Client: The target is a translation initiation factor from Bacteroidota.

Target sequence: MVYSTDPNYSSDALGEPQDAEEVLSKDEQELRVQLERKNRGGKAVTLITGFVGSDDDLKTLGKMLKTRCGVGGSAKDGEIIVQGDHREKVMDILKKEGYRAKRIN

Starting nanobody sequence: EVQLVESGGGLVQPGGSLRLSCAASGFYFNAYYMSWVRQAPGKGLEWVATIRLRSGDADYVDSVKGRFTISRDNAKKSLYLQMNSLRAEDTAVYYCAKALGYDDDFDYRGQGTLVTVSS

Computed backbone of the complex, before any changes:
Amino acid sequence: MVYSTDPNYSSDALGEPQDAEEVLSKDEQELRVQLERKNRGGKAVTLITGFVGSDDDLKTLGKMLKTRCGVGGSAKDGEIIVQGDHREKVMDILKKEGYRAKRIN
Amino acid sequence: EVQLVESGGGLVQPGGSLRLSCAASGFYFNAYYMSWVRQAPGKGLEWVATIRLRSGDADYVDSVKGRFTISRDNAKKSLYLQMNSLRAEDTAVYYCAKALGYDDDFDYRGQGTLVTVSS
């Protein structure tokens, strides 16, 4: 049996670096959507960049995009990847959700 | 207002090294790919290198692969270019640029920093 009894010092440390706290509302974002094949064994992915917000919010947005496109992908390092070419569907979802976004290619 | 300020250039002998810096402000640095471009005397702009957001993945023009290393410090909003094994053909004014992605639309606004490689 395994237990976890982490100390509950959840506290006073909102003290993250300045840029880690920058968060934009959806209509202030300038997301960029593009198709990328480079360094992926010839497979295409839809790449979404430009997100300004927390890692948790990035992962939430990534999960929504993957789920509604019905494919795998990732959300990390400021980038969201959706497997395959779903640029138009991703653009439609982003616009419906209130994000500013544009296609690069 | 977007500001990009390059520094670290100078006169160096062939085979030498320099490290260029770029201080960025006026935009969400962490949300953009960043690039170095250069302009040799009497020539047009040449793309040199691009670095991704936080993953650190980078691409280089073939002529500098293995000699130059692009890096970034997102907390300091700074971009760097470590240049090793410099050659006379590396002589140029170097500019840092904000990039949308891997396309050729570079937003450069600084004075650049002059690198001269000469015996």
């Amino acid at each position: 049996m395994v237990y976890s009894t982490d100390p509950n010092y959840s506290s006073d440390a909102l003290g993250e670096p300045q840029d880690a706290e920058e968060v934009l509302s959806k209509d202030e974002q300038e997301l960029r959507v593009q198709l990328e094949r480079k360094n992926r064994g010839g497979k295409a992915v839809t790449l979404i960049t430009g997100f300004v917000g927390s890692d948790d919010d990035l992962k939430t947005l990534g999960k929504m995009l993957k789920t509604r496109c019905g494919v795998g992908g990732s959300a990390k390092d400021g980038e969201i990847i959706v497997q395959g070419d779903h640029r138009e569907k991703v653009m439609d979802i982003l616009k419906k959700e209130g994000y500013r976004a544009k296609r690069i290619n | 207002e977007v500001q990009l300020v390059e520094s670290g250039g100078g006169l160096v002998q062939p085979g030498g090294s320099l490290r260029l810096s770029c201080a960025a402000s006026g935009f969400y640095f962490n949300a953009y790919y960043m690039s170095w471009v250069r302009q040799a005397p009497g020539k047009g702009l040449e793309w040199v290198a691009t670095i991704r957001l936080r993953s650190g993945d980078a691409d280089y023009v073939d002529s500098v692969k293995g000699r130059f290393t692009i890096s970034r410090d997102n907390a300091k909003k700074s971009l760097y270019l470590q240049m090793n094994s410099l050659r006379a053909e590396d002589t140029a004014v170097y500019y840092c640029a904000k990039a949308l992605g891997y396309d050729d639309d570079f937003d450069y606004r600084g004075q650049g920093t002059l690198v001269t490689v000469s015996s």

Consultant: All structures and changes in binding here are computed, not measured.

Client: Numbering each chain sequentially, binder Arg52 in CDR2 forms salt bridges with target Glu36 and Glu79, close to target Arg40. What happens to affinity with Arg52Asn?

Consultant: Predicted affinity falls sharply, and no reliable pose emerges. Short, neutral asparagine cannot keep those salt bridges, which probably outweigh any repulsion from Arg40.

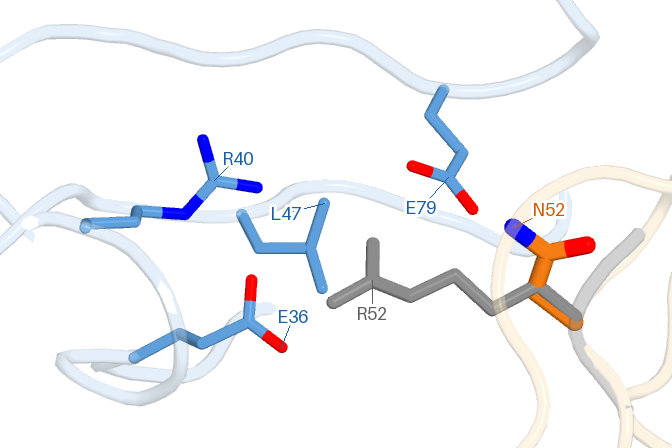
Arg52Asn on the earlier pose near target Glu36, Arg40 and Glu79, with the old side chain gray, the new one orange and target residues blue. Here and below, any dashes link polar atoms that lie close in one sampled model; the text counts only contacts that most of the models share.

Client: Binder Tyr32 in CDR1 rests against target Arg32. What is the net effect of Tyr32Arg?

Consultant: A large predicted loss, with no dependable placement. The substitution likely puts positive charge against positive charge, where an aromatic ring suits the target's arginine.

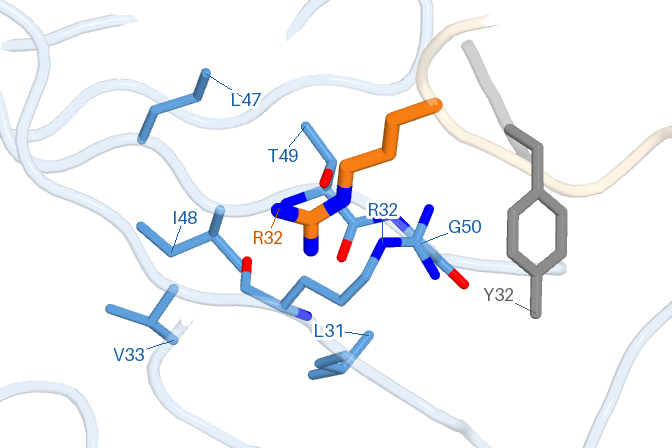
Tyr32Arg overlaid on the earlier pose, near target Arg32 and Thr49.

Client: In CDR1, Tyr28 lies against target Glu22, Leu24 and Val52, and Ala31 against target Gly50. Ala31 and CDR3's Leu100 make backbone hydrogen bonds to target Arg32. Is Tyr28Asp + Ala31Ile + Leu100Tyr an improvement?

Consultant: No, a severe predicted regression, leaving the binding mode uncertain. Aspartate may repel Glu22, or the larger residues may crowd Arg32, but their effects cannot be separated.

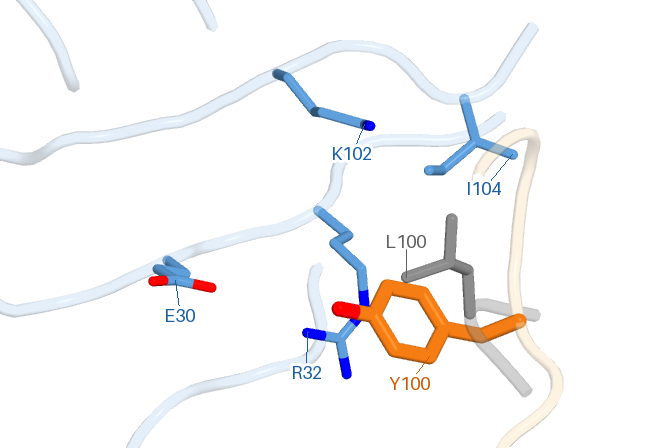
Leu100Tyr overlaid on the earlier pose, near target Arg32, Lys102 and Ile104.

Client: Binder Tyr33 in CDR1 contacts target Thr49 and hydrogen-bonds to target Glu79. Say what Tyr33Lys does to the interaction.

Consultant: It is predicted to loosen it greatly, with no convincing complex. Despite the nearby glutamate, a flexible positive chain apparently cannot replace the ring and its well-placed hydroxyl.

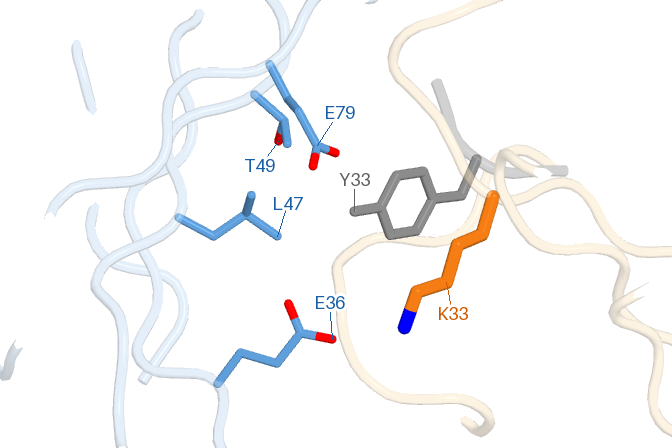
Tyr33Lys beside target Glu36, Thr49 and Glu79.

Client: Binder Tyr32 and Leu100 engage target Arg32, while Gly101 in CDR3 grazes target Gln34. Does Tyr32Asn + Leu100Gln + Gly101Pro improve recognition?

Consultant: No, predicted recognition worsens greatly, and the candidate cannot be placed with confidence. Losing the ring or stiffening the loop with proline could each contribute.

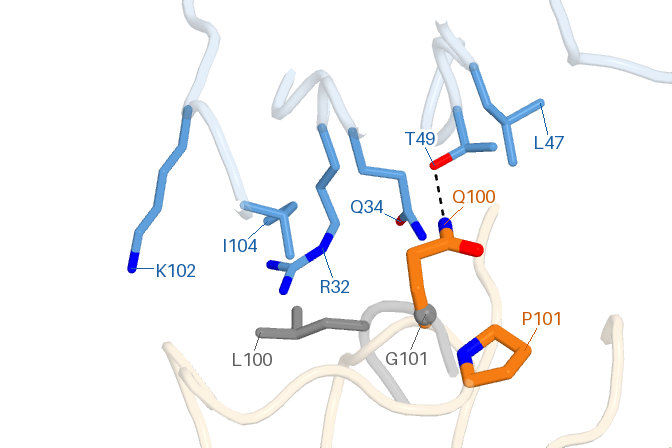
Leu100Gln and Gly101Pro near target Arg32, Gln34 and Ile104.

Client: Arg52Tyr replaces the binder's partner for target Glu36 and Glu79. True or false: it no longer binds as well as the running best.

Consultant: True, it is predicted to bind far less well, without a trustworthy pose. Tyrosine can donate a hydrogen bond, but that seems a poor substitute for charge.

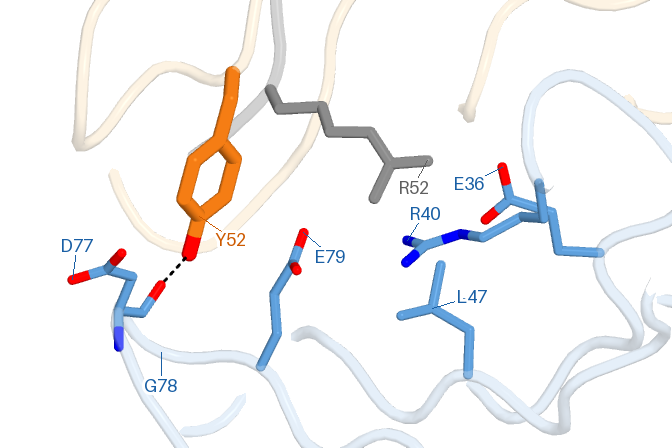
Arg52Tyr near target Glu36, Arg40 and Glu79.

Client: Binder Tyr28 covers target Glu22, Leu24 and Val52. What happens to affinity with Tyr28Val?

Consultant: Predicted affinity falls, though less drastically than for the preceding candidates. The pose is uncertain, but valine, while hydrophobic, is probably too small to span this patch.

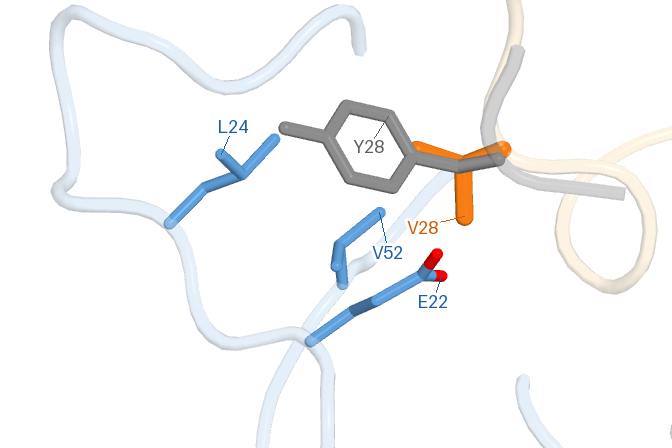
Tyr28Val beside target Glu22, Leu24 and Val52.

Client: What is the net effect of Arg52Phe, at the binder position that pairs with target Glu36 and Glu79?

Consultant: A large predicted loss, again with no reliable placement. Asparagine, tyrosine and phenylalanine all lack positive charge, which suggests that the glutamates need it. The starting design remains the running best.

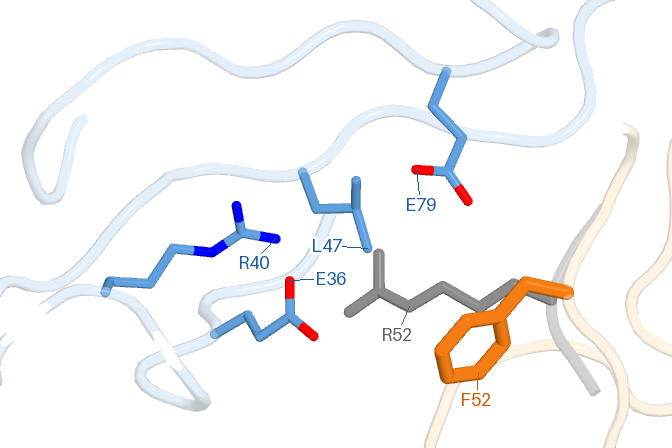
Arg52Phe near target Glu36, Leu47 and Glu79.

Client: Binder Gly101 only brushes target Gln34. Is Gly101Arg an improvement?

Consultant: Yes, a predicted improvement. Arg101 lies against target Ile104, and this packing by its long side chain plausibly outweighs the loss of binder Leu100's backbone hydrogen bond to target Arg32. Gly101Arg is carried forward.

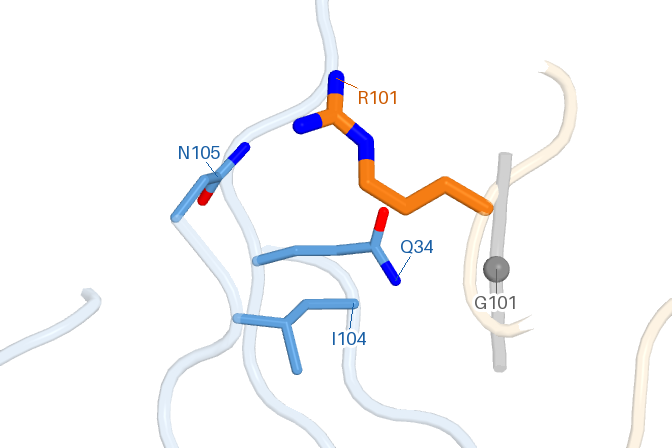
Gly101Arg near target Gln34, Ile104 and Asn105.

Client: Binder Tyr28 covers the target's Leu24 patch, Ala31 meets target Arg32 and Gly50, and CDR3's Tyr102 has no stable contact. Say what Tyr28Phe + Ala31Ser + Tyr102Phe does.

Consultant: It tightens the modelled interaction, and all three substitutions join the running best. Phe28 keeps the same partners, while Ser31 adds a hydrogen bond to target Arg32. Phe102 skims target Glu36 and Lys38, and binder Asp103 settles against Lys38. The serine hydroxyl may help, but no single substitution can be credited.

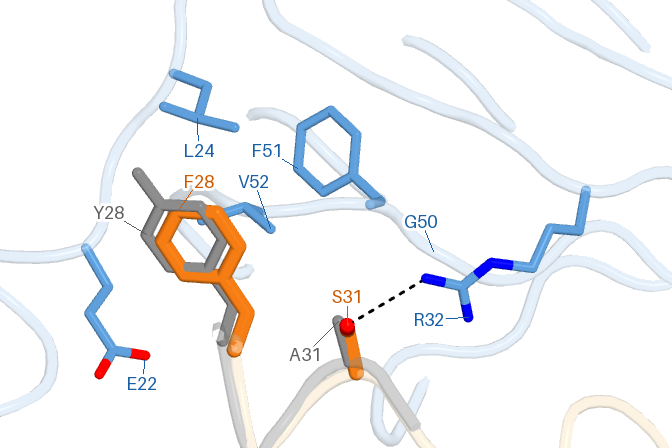
Ala31Ser and Tyr28Phe near target Leu24, Arg32, Gly50 and Val52.

Client: Binder Phe28 now sits on target Glu22, Leu24 and Val52. Does the reversal Phe28Tyr improve recognition?

Consultant: No, predicted recognition is about the same, so Phe28 stays. Either ring covers the patch, suggesting that the previous gain comes from Ala31Ser, Tyr102Phe or both. Binder Asp59 loses its salt bridge to target Lys38 at no evident cost.

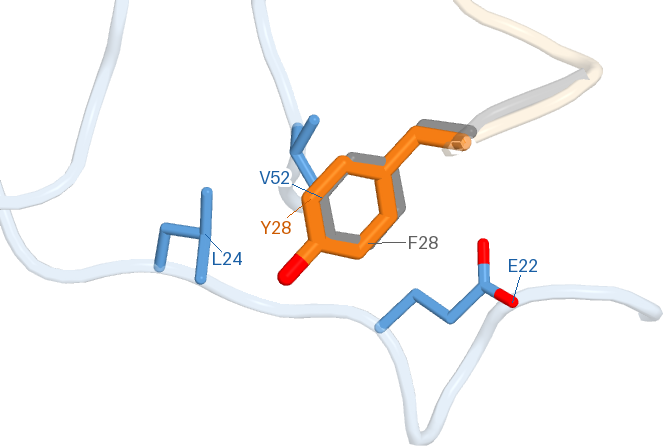
Phe28Tyr beside target Glu22, Leu24 and Val52.

Client: In the running best, Arg101 contacts target Ile104 and hydrogen-bonds to the backbone of target Asn105. True or false: with Arg101Gly, the binder no longer binds as well.

Consultant: True, predicted binding is far weaker. Glycine merely grazes target Gln34, and the pose shifts. Binder Leu53 leaves target Thr49, binder Asp103 leaves target Lys38, and a backbone hydrogen bond from binder Leu100 to Gln34 disappears. Arg101 may therefore steady the wider interface.

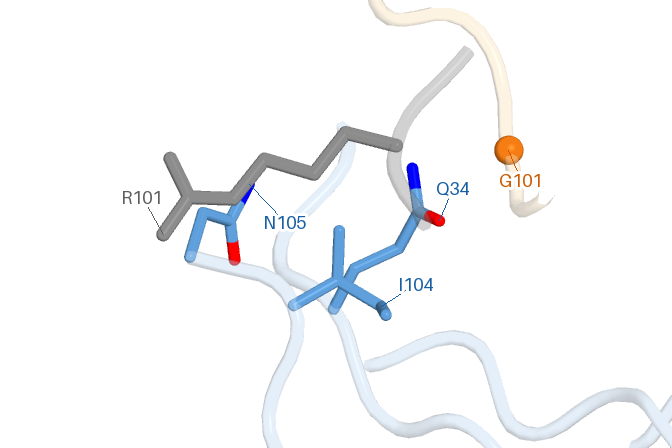
Arg101Gly near target Gln34, Ile104 and Asn105.

Client: In CDR2, Leu53 touches target Thr49, Gly78 and Glu79, while Arg54 pairs with target Asp55 and leans on Asp77. Binder Leu100 contacts target Arg32, Gln34 and Ile104. What happens to affinity with Leu53Tyr + Arg54Val + Leu100Thr?

Consultant: Predicted affinity falls steeply, and the binder shifts. Tyr53 hydrogen-bonds to the target backbone at Gly50 and Gly78, Val54 loses Asp55, and Thr100 retains only Arg32. Binder Arg52 trades both glutamates for target Asp77, which binder Ser55 also engages, and binder Phe28 leaves target Val52. The new bonds apparently cannot make up for those displaced, though the responsible substitution is unclear.

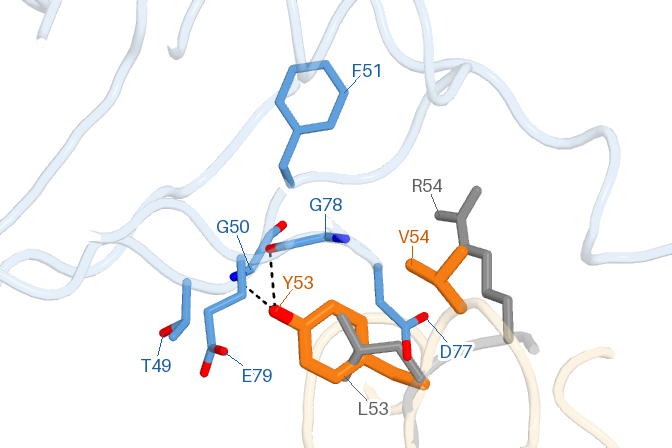
Leu53Tyr and Arg54Val near target Gly50, Asp77 and Gly78, with the old binder overlaid on the new pose.

Client: Binder Ser31 and Tyr32 hydrogen-bond to target Arg32, and binder Leu100 rests against it. What is the net effect of Ser31Ile + Tyr32Lys + Leu100Phe?

Consultant: A large predicted loss, with no credible pose. Together these remove hydroxyls and bring bulk and positive charge toward the target's arginine, any of which might hurt.

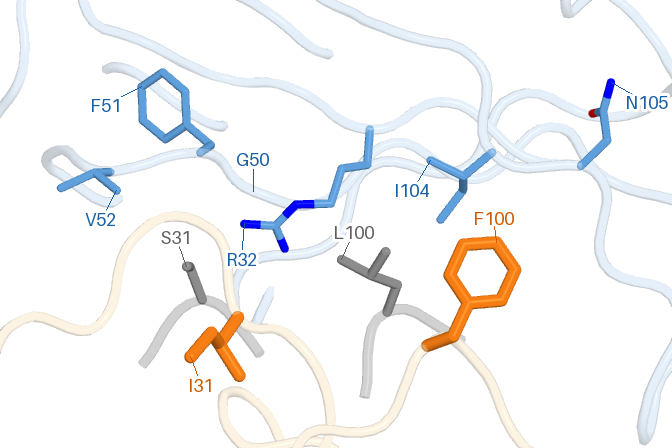
Leu100Phe and Ser31Ile overlaid on the earlier pose, near target Arg32, Gly50 and Ile104.

Client: Binder Arg101 reaches target Ile104 and Asn105. Is Arg101Ala an improvement?

Consultant: No, a major predicted regression. Alanine scarcely meets target Gln34, and binder Leu100 loses its backbone hydrogen bond there. Since both alanine and glycine fare badly, arginine's benefit probably lies in its reach and bonding, beyond any stiffening of the loop.

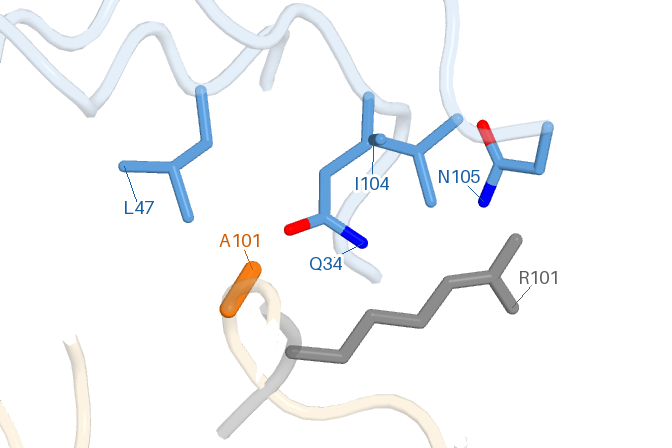
Arg101Ala near target Gln34, Ile104 and Asn105.

Client: Binder Tyr33 sits against target Thr49 and Glu79, hydrogen-bonding to the latter. Say what Tyr33Arg does.

Consultant: It greatly loosens the predicted interaction, leaving the placement unresolved. As with lysine, charge seems unable to replace the ring's fit, perhaps because binder Arg52 already pairs with Glu79.

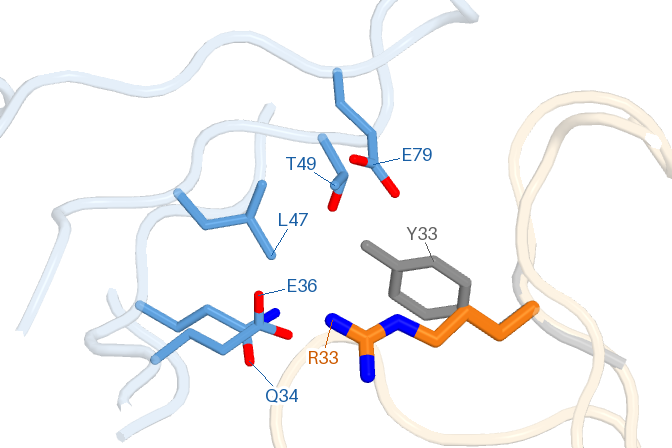
Tyr33Arg overlaid on the earlier pose, near target Glu36, Thr49 and Glu79.

Client: Binder Leu53 lies on target Thr49, Gly78 and Glu79, while binder Leu100 and Arg101 share target Ile104. Does Leu53Gly + Leu100Ala + Arg101Phe improve recognition?

Consultant: No, predicted recognition is much worse, and no dependable complex emerges. Trimming both leucines likely sacrifices packing, and phenylalanine cannot supply arginine's side-chain hydrogen bonds, but the individual costs are unknown.

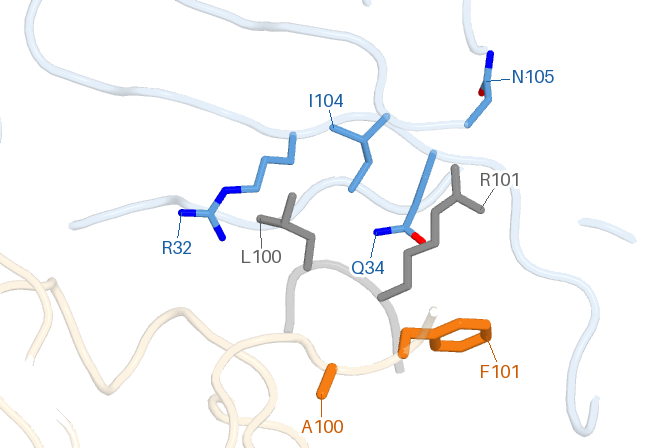
Arg101Phe and Leu100Ala overlaid on the earlier pose, near target Arg32, Ile104 and Asn105.

Client: Binder Leu100 touches target Arg32 and Ile104, with a backbone hydrogen bond to target Gln34. True or false: with Leu100Glu, the binder no longer binds as well as the running best.

Consultant: False, it is predicted to bind better, and Leu100Glu is kept. Glutamate preserves those contacts and adds a salt bridge to target Lys102. That pairing likely explains the gain, even though binder Asp103 comes away from target Lys38.

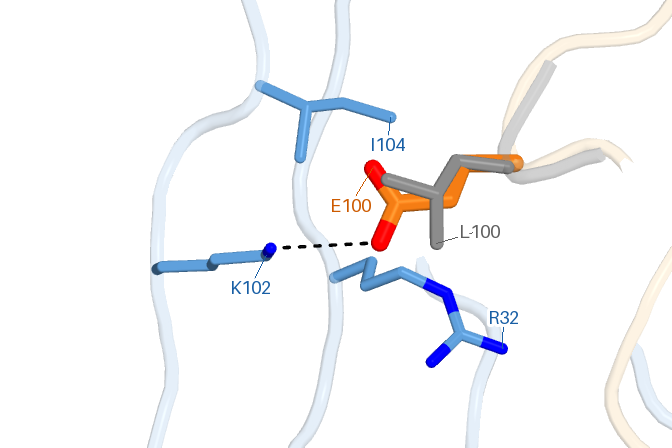
Leu100Glu near target Arg32, Lys102 and Ile104.

Client: Asn30 in CDR1 has no lasting contact, while CDR2's Arg54 and Asp59 form salt bridges with target Asp55 and Lys38, respectively. What happens to affinity with Asn30His + Arg54Lys + Asp59Gln?

Consultant: Predicted affinity falls sharply, and the binder adopts a different pose. His30 meets target Leu24, but neither Lys54 nor Gln59 holds on to the target. The lost salt bridges could be a cause or a consequence of that move.

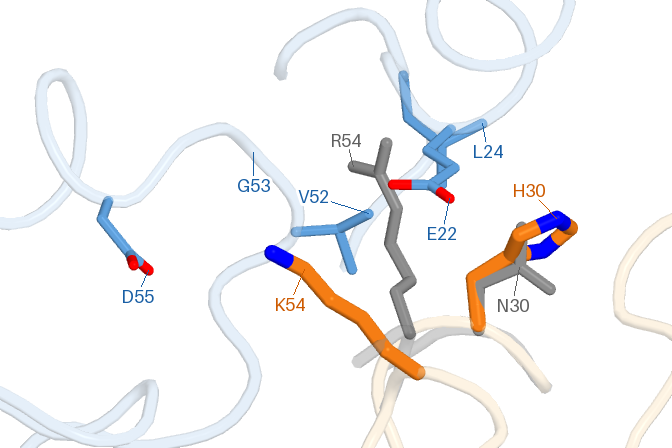
Arg54Lys and Asn30His near target Leu24 and Asp55, with the old binder overlaid on the new pose.

Client: Which design is best overall?

Consultant: The one carrying Tyr28Phe + Ala31Ser + Leu100Glu + Gly101Arg + Tyr102Phe. It is predicted to bind far better than the start, with a confidently modelled interface.

Its sequence: EVQLVESGGGLVQPGGSLRLSCAASGFFFNSYYMSWVRQAPGKGLEWVATIRLRSGDADYVDSVKGRFTISRDNAKKSLYLQMNSLRAEDTAVYYCAKAERFDDDFDYRGQGTLVTVSS

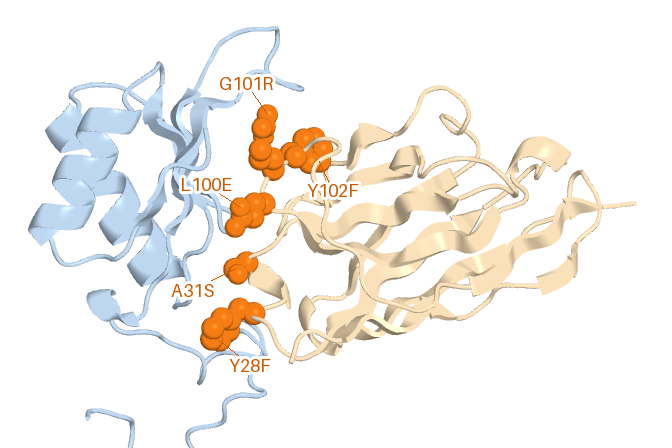
The whole final complex, with the target pale blue, the binder pale orange and side chains that differ from the start as orange spheres.

Client: What does this target want from a binder?

Consultant: In CDR1, the predictions favor an aromatic ring at 28, either phenylalanine or tyrosine, over target Glu22, Leu24 and Val52. They favor tyrosine at 32 against target Arg32, and at 33 against target Thr49 and Glu79. A small residue fits at 31, though serine's own contribution is unproven.

In CDR2, they favor Arg52 to pair with target Glu36 and Glu79. Keeping binder Leu53 and Arg54 looks prudent, although that evidence comes only from combined substitutions. In CDR3, they favor long, charged side chains that also pack: Glu100 reaching target Lys102, and Arg101 lying on target Ile104.

They argue against neutral replacements at binder position 52, positive charge at 32 or 33, and short side chains at 28 or 101. An opposite charge on the target seems worth pairing with when the existing packing and hydrogen bonds survive the substitution.